User: A phenylalanine on one of the target's strands lies at the heart of this site. The target is a response regulator from Dyadobacter, possibly just one domain of it.

Target sequence: MINNPIVIADDDADDRAMMVAALNKVFSDDQRIIQFPGGSELLTLVLELITMPRIILLDMVMPRFSGIEILTKLRANKSLENVPIVLLSGDKYNLDLAIQARADGFYSKPTNIDGFMEVAADIKRLFLSTHQC

Starting minibinder, 94 residues: SESVKEFRFGFLLMKSELRKLDRRARARGRPVSREDAEAFLRDMLEIMGKALPGNPEFERFARLIDENLDEFYSLDTPEQVALLERLAAEAIRQ

The predicted pose of the binder on its target:
Amino acid sequence: MINNPIVIADDDADDRAMMVAALNKVFSDDQRIIQFPGGSELLTLVLELITMPRIILLDMVMPRFSGIEILTKLRANKSLENVPIVLLSGDKYNLDLAIQARADGFYSKPTNIDGFMEVAADIKRLFLSTHQC
Amino acid sequence: SESVKEFRFGFLLMKSELRKLDRRARARGRPVSREDAEAFLRDMLEIMGKALPGNPEFERFARLIDENLDEFYSLDTPEQVALLERLAAEAIRQ
Repeated sequence: MINNPIVIADDDADDRAMMVAALNKVFSDDQRIIQFPGGSELLTLVLELITMPRIILLDMVMPRFSGIEILTKLRANKSLENVPIVLLSGDKYNLDLAIQARADGFYSKPTNIDGFMEVAADIKRLFLSTHQC
Repeated sequence: SESVKEFRFGFLLMKSELRKLDRRARARGRPVSREDAEAFLRDMLEIMGKALPGNPEFERFARLIDENLDEFYSLDTPEQVALLERLAAEAIRQ
């Protein structure tokens, strides 16, 4: 559970770096974080992971496949049915699509490190309680 | 309940958008204007209404916001977030 990786897919290297920095500040030093520059890379490698992801964080807008398309493909994998999947979006108008695709969270994508810190803290509190289940 | 879970999901986005609006305003050296706060509420209530058709928690939440507009516009953003959280909790309690 704690040793399971946090997985992030975001094609924007600066946003991805800020999210990783925020996660490192909010979580312990031994929390594994696996990052992907896109949804195709995530799909390929998540299906080959020996250890299930603790949570998957998806950017909504990525080349080739949107975060909604990736989410739909991940939800089709029964092995991942209990893994939280959270979307970050610069486009708030896709709330209904995120609900229909069974995302577990939907955040407005931040533009600076302070915003990513808020998202990371929220994710830890809401989705990754050490005493849940 | 399922309706409560869907409302909470939409409310999470609403809070995230308000905090983002505040960060933009502070980067420009001033608080969120009344005009921007009005546009925020209009846009988010429309988005949530389309995503949550017939959701009783959202319908109550929207009425509570309408009843508290003067207070909302009088507050700085941290207090605005707290007010929205209070109104959302009330909407869930029925």

How do the two meet?

Model: That phenylalanine is the target's F106. Binder helix 1 lies along its strand, G105 to S108, and reaches the target's E118. Binder helix 2 rests against the target's K92, Y93, L95 and D96. All structures and outcomes here are computed by prediction, with none measured.

User: The binder's E6, in helix 1, rests on the target's I99. What does E6L do?

Model: The modelled interaction gets stronger, and this variant becomes the running best. Leucine seems a natural partner for isoleucine, yet it only grazes I99, so that contact hardly explains the gain. Elsewhere, the binder's D43 forms a salt bridge with the target's K92.

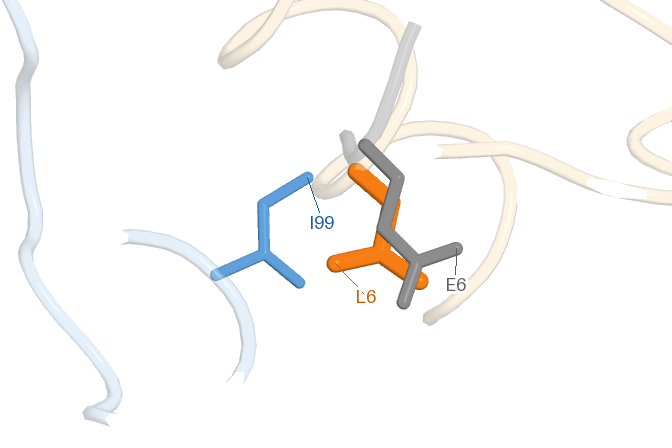
E6L beside I99, with the old side chain gray, the new one orange and target residues blue. These views use one predicted model apiece and draw its polar contacts as dashes; a bond that most other predictions lack is treated as absent in the text.

User: Binder K15 sits near a like charge, the target's R125. What about K15Y?

Model: It is predicted to be tolerated, and the running best stands. Tyrosine only brushes the target's D122 and R125, while binder R19 loses its salt bridge to D122. Relief from repulsion may be offset by that loss.

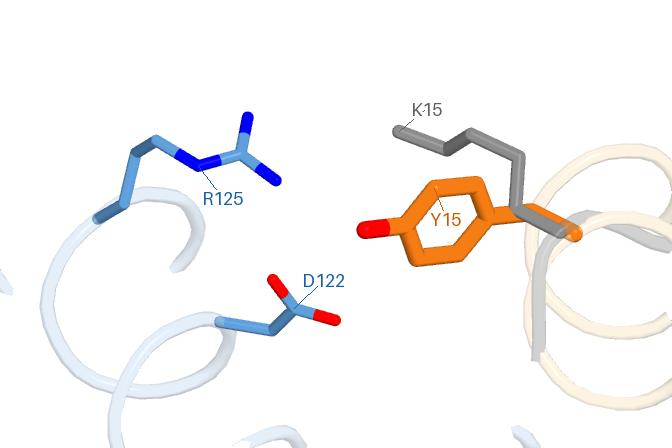
K15Y with the target's D122 and R125.

User: At the end of binder helix 2, A51 lies against the target's L95 and D96. How does A51N fare?

Model: The modelled interaction gets weaker, so alanine stays. The variant has no reliable placement from which to read contacts. Asparagine is larger and less suited to a helix, and may fit this close approach poorly.

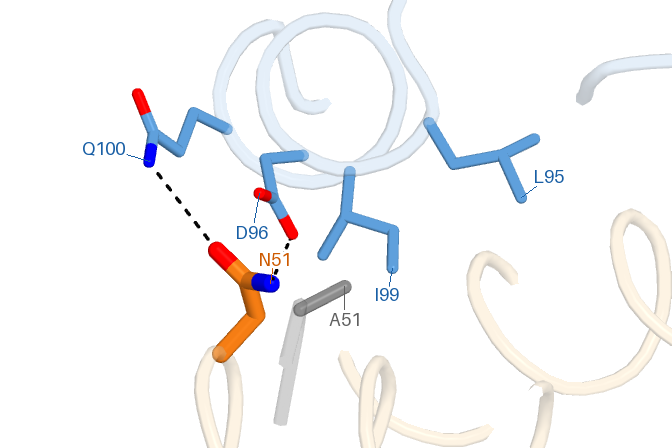
A51N with the target's L95, D96, I99 and Q100.

User: Binder F9 touches the target's L95, A98, I99 and A103 through F106. Binder R19 touches E118 and pairs with D122. What if F9Y and R19E come together?

Model: The pair is predicted to be very damaging and is dropped. The binder's position becomes uncertain. The added hydroxyl may crowd a snug spot, and glutamate would face the acidic E118 and D122, but neither substitution can be singled out.

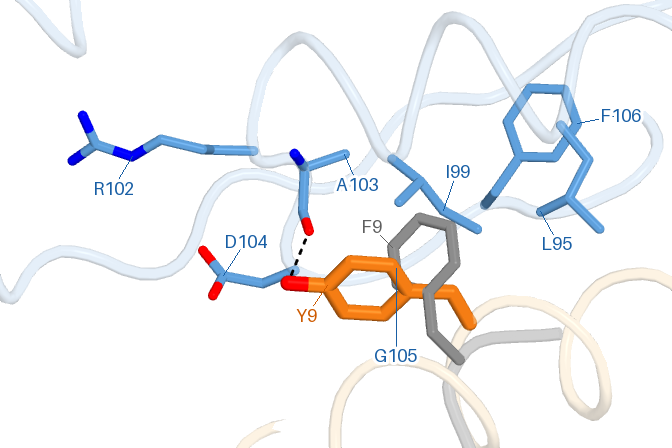
F9Y with the target's L95, I99 and R102 through F106.

User: Binder E17 touches the target's K92 and hydrogen bonds to S108. Does shortening it with E17D matter?

Model: The modelled interaction is about the same, so glutamate remains. Aspartate keeps the S108 hydrogen bond and makes a salt bridge to K92, while the binder's R19 and D43 lose their bridges to D122 and K92. Either acid appears to suit this spot.

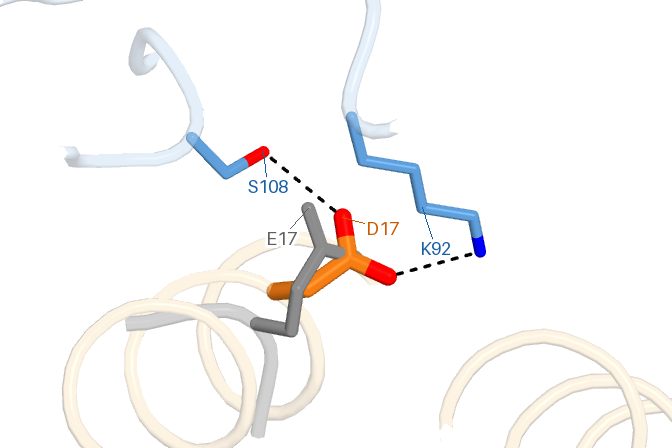
E17D with the target's K92 and S108.

User: Binder L13 nestles against the target's K92, L95, F106 and Y107, and E17 still meets K92 and S108. What comes of L13H with E17K?

Model: The modelled interaction gets much weaker, and both are discarded. No dependable binding arrangement emerges. Histidine brings polarity to a largely nonpolar patch, and lysine puts a positive charge beside K92. Either or both could be responsible.

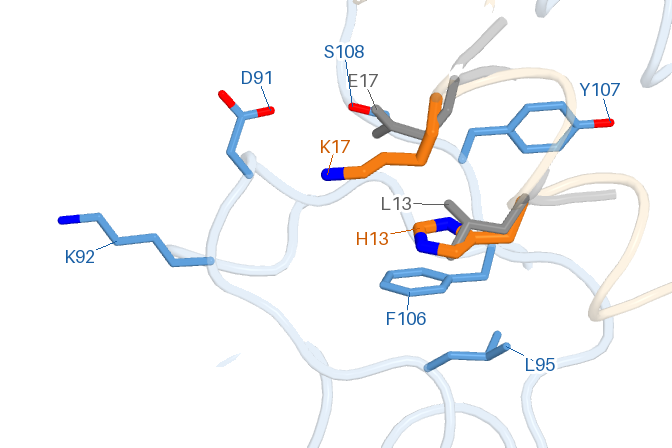
L13H and E17K with the target's D91, K92, L95 and F106 through S108.

User: Back at binder A51, against the target's L95 and D96, what does A51P do?

Model: Proline is predicted to be damaging and is not kept. It holds both contacts and reaches the target's I99, but the bridge from binder D43 to K92 disappears. Like asparagine, proline is bulkier than alanine and a poorer helix former, so both may disturb how helix 2 sits.

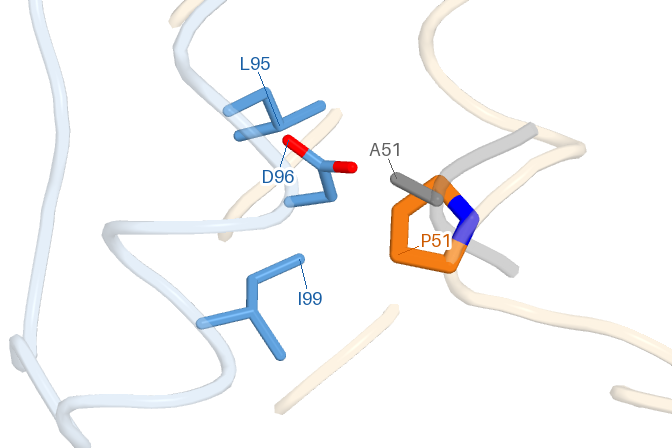
A51P with the target's L95, D96 and I99.

User: M48, also in binder helix 2, just skims the target's L95. And M48I?

Model: The modelled interaction weakens, so methionine stays. Isoleucine skims L95 too, leaving the contacts with no explanation to offer. Its branched shape might alter packing within the binder.

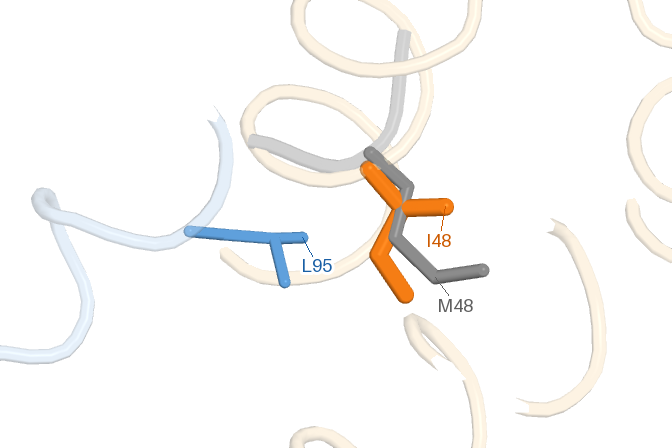
M48I with the target's L95.

User: In the running best, binder K20 lightly touches the target's S108 and K109. How does K20R compare?

Model: This substitution is predicted to be damaging, and lysine is retained. The complex cannot be modelled with confidence. Since the charge is unchanged, arginine's bulkier tip is a possible cause, though no contacts confirm it.

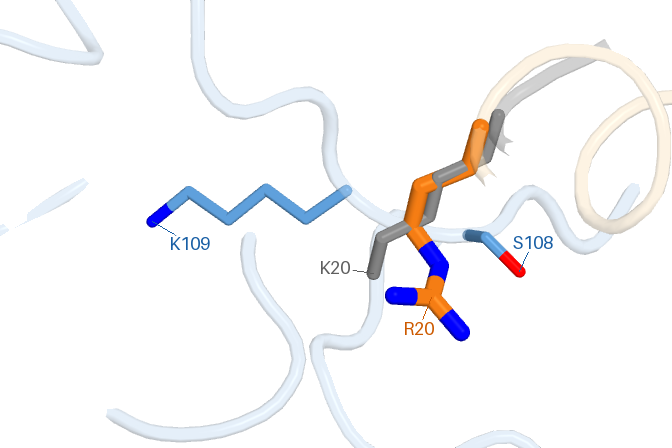
K20R with the target's S108 and K109.

User: Binder F9 spreads over the target's L95, A98, I99 and A103 through F106. What happens with F9V?

Model: The modelled interaction gets much stronger, making this the running best, with E6L carried along. Valine touches only I99, D104 and G105. However, binder L13 gains a backbone-to-backbone hydrogen bond with F106, L6 settles onto I99, and K15 pairs with D122. The ring may have been propping helix 1 away from the strand, with valine letting it seat better.

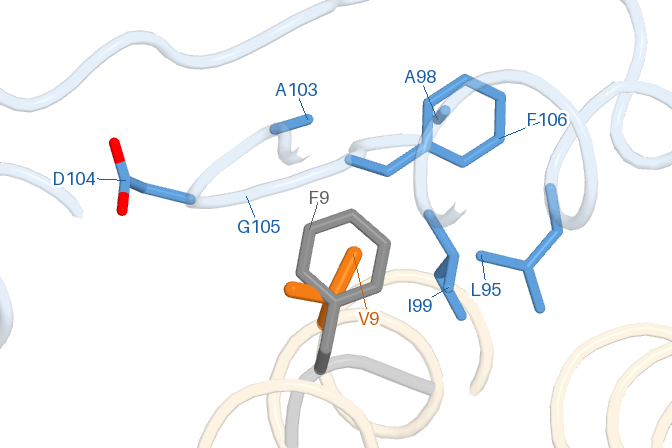
F9V with the target's L95, A98, I99 and A103 through F106.

User: Besides that backbone bond, binder L13 now contacts the target's K92, L95, F106 and S108. What about L13Q?

Model: The prediction is that it is highly damaging, so leucine stays. Glutamine preserves the backbone bond to F106 and adds a hydrogen bond to the backbone of K92, but loses L95 and S108. A new polar bond apparently cannot replace leucine's nonpolar packing, which also fits the earlier variant containing histidine.

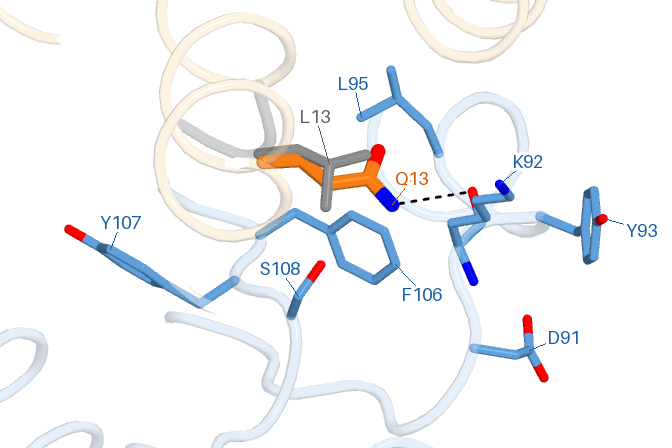
L13Q with the target's D91 through Y93, L95 and F106 through S108.

User: Binder V9 meets the target's I99, D104 and G105, while L12 meets Y107, L126 and F127. How do V9M and L12D fare together?

Model: Together they weaken the modelled interaction, and neither is kept. Methionine adds a contact with A103, and aspartate retains only Y107. Binder L13 picks up Y107 as S16 loses it, and both the backbone bond to F106 and the bridge from K15 to D122 vanish. Renewed bulk at 9 or a charge at 12 could be unseating the helix.

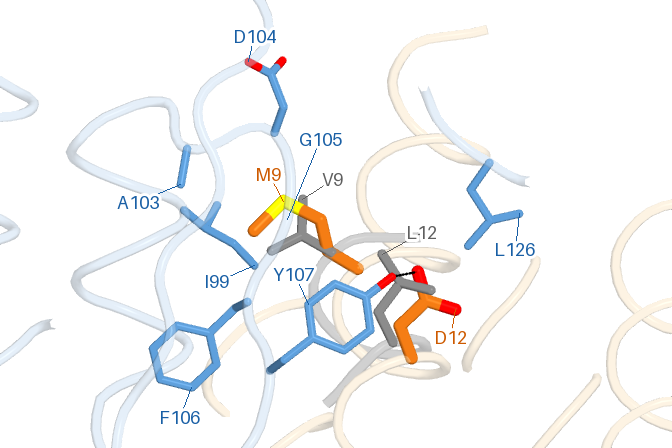
V9M and L12D with the target's I99, A103 through Y107 and L126.

User: Binder L6 rests on the target's I99, and L12 on Y107, L126 and F127. What about L6E, restoring the original glutamate, with L12T?

Model: The combination is predicted to be advantageous and becomes the running best, keeping V9. Glutamate still lies on I99. Threonine gives up L126 and F127, touches G105 and Y107, and hydrogen bonds to the backbone of F106, while binder K20 loses a hydrogen bond to the backbone of K109. A small hydroxyl-bearing side chain plausibly suits the strand's polar backbone, but this variant does not separate the two substitutions.

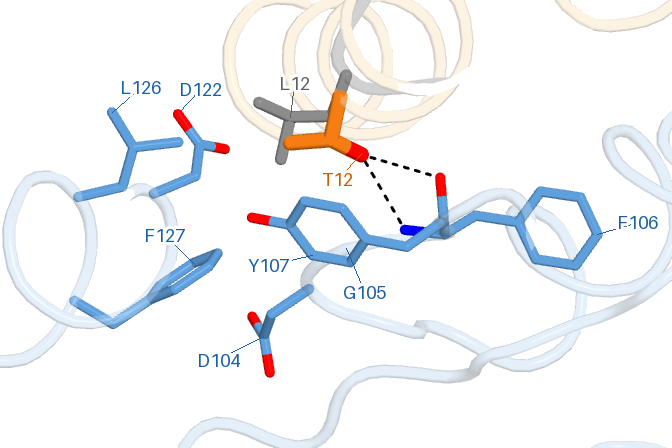
L12T with the target's D104 through Y107, D122, L126 and F127.

User: E59, in binder helix 3, has no lasting contact with the target. What does E59Q do?

Model: The modelled interaction hardly changes, and the running best stands. Glutamine makes no lasting contact either, so this charge probably matters little to the interface.

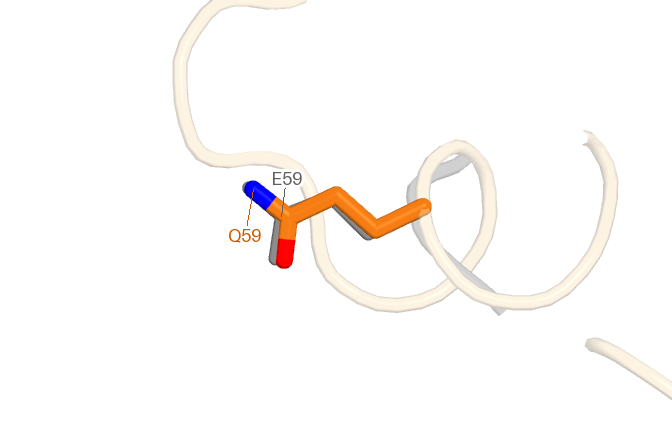
E59Q, with no target residue near enough to draw.

User: E2, at the start of binder helix 1, makes no consistent target contact. What about reversing its charge with E2R?

Model: The reversal is predicted to be tolerated, but is not adopted. Arginine comes near a like charge, the target's R102. At the rim of the site, water may screen the repulsion.

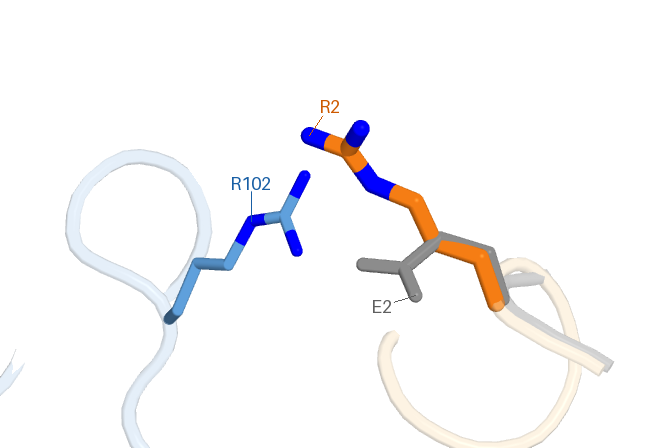
E2R with the target's R102.

User: S33 lies in a binder loop, with no regular target contact. And S33T?

Model: Threonine leaves the modelled interaction essentially level, so serine remains. The added methyl group finds no partner on the target, which likely explains the indifference.

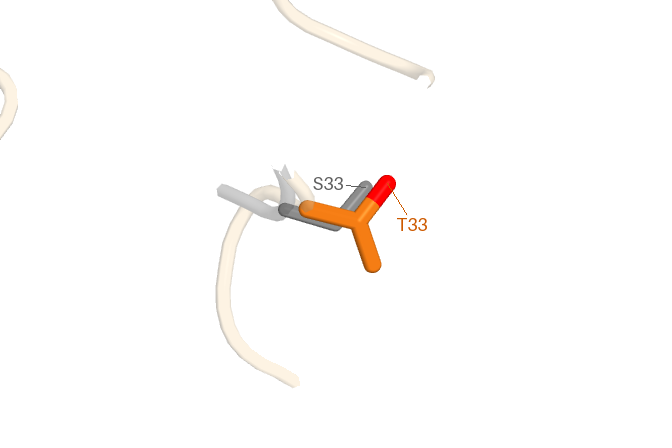
S33T, with no target residue in drawing range.

User: I65, in binder helix 3, also lacks a stable target contact. How does I65V do?

Model: It is predicted to be tolerated, leaving the running best as it is. Valine likewise stays off the target, and the small trim presumably leaves the binding helices undisturbed.

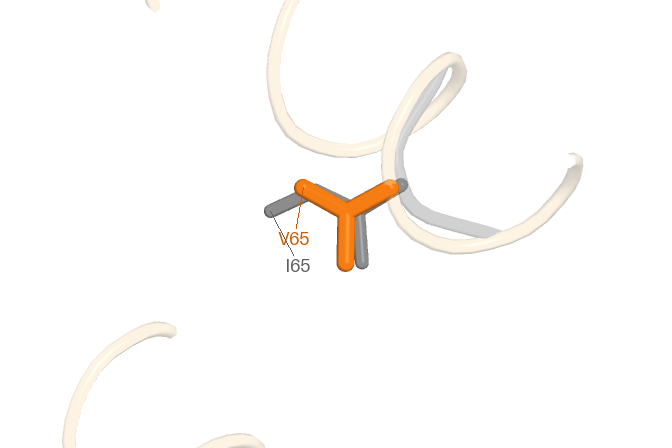
I65V, with no target residue close enough to show.

User: Which design comes out best overall, and what does this target want from a binder?

Model: The best is the variant made by L6E with L12T. Because position 6 returns to glutamate, it differs from the start only by F9V and L12T. Its modelled interaction is much stronger than the starting one, and its interface is confidently predicted.

Final sequence: SESVKEFRVGFTLMKSELRKLDRRARARGRPVSREDAEAFLRDMLEIMGKALPGNPEFERFARLIDENLDEFYSLDTPEQVALLERLAAEAIRQ

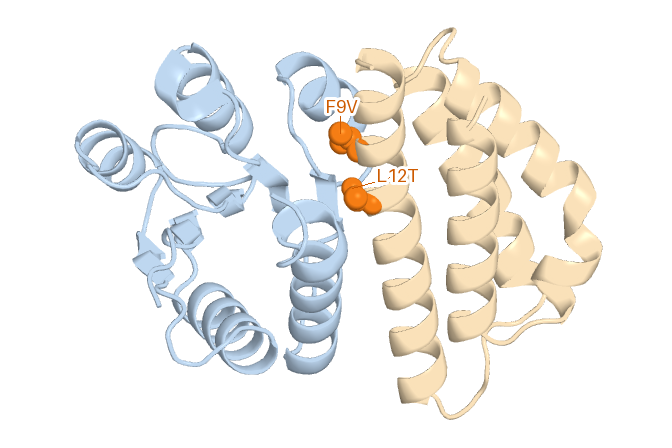
The final complex, with the target pale blue, the binder pale orange and side chains that differ from the start as orange spheres.

The predictions favor a helix seated closely along the target's G105 to S108 strand. At binder position 9, that means a compact nonpolar side chain such as valine, and at 13, leucine against L95 and F106. Threonine at 12 can bond to the backbone of F106, though its benefit is seen only alongside L6E. Position 6 covers I99 with either glutamate or leucine, so its preference may depend on its neighbours.

Farther along, the favored design has serine at 16 and an acid at 17, both bonding to S108, and keeps lysine at 20. The binder's K15, R19 and R23 face the target's acidic D122 and E118, and binder E85 pairs with R125. On helix 2, the predictions favor keeping methionine at 48 and alanine at 51, with I47 against L95 and D43 paired with K92.

They argue against an aromatic ring at 9, a polar residue at 13, arginine at 20, isoleucine at 48, and asparagine or proline at 51. Charge reversals at 17 and 19 and aspartate at 12 are suspect, but appear only in paired substitutions. Throughout, fit against the strand seems to count for more than how much of the target a side chain touches.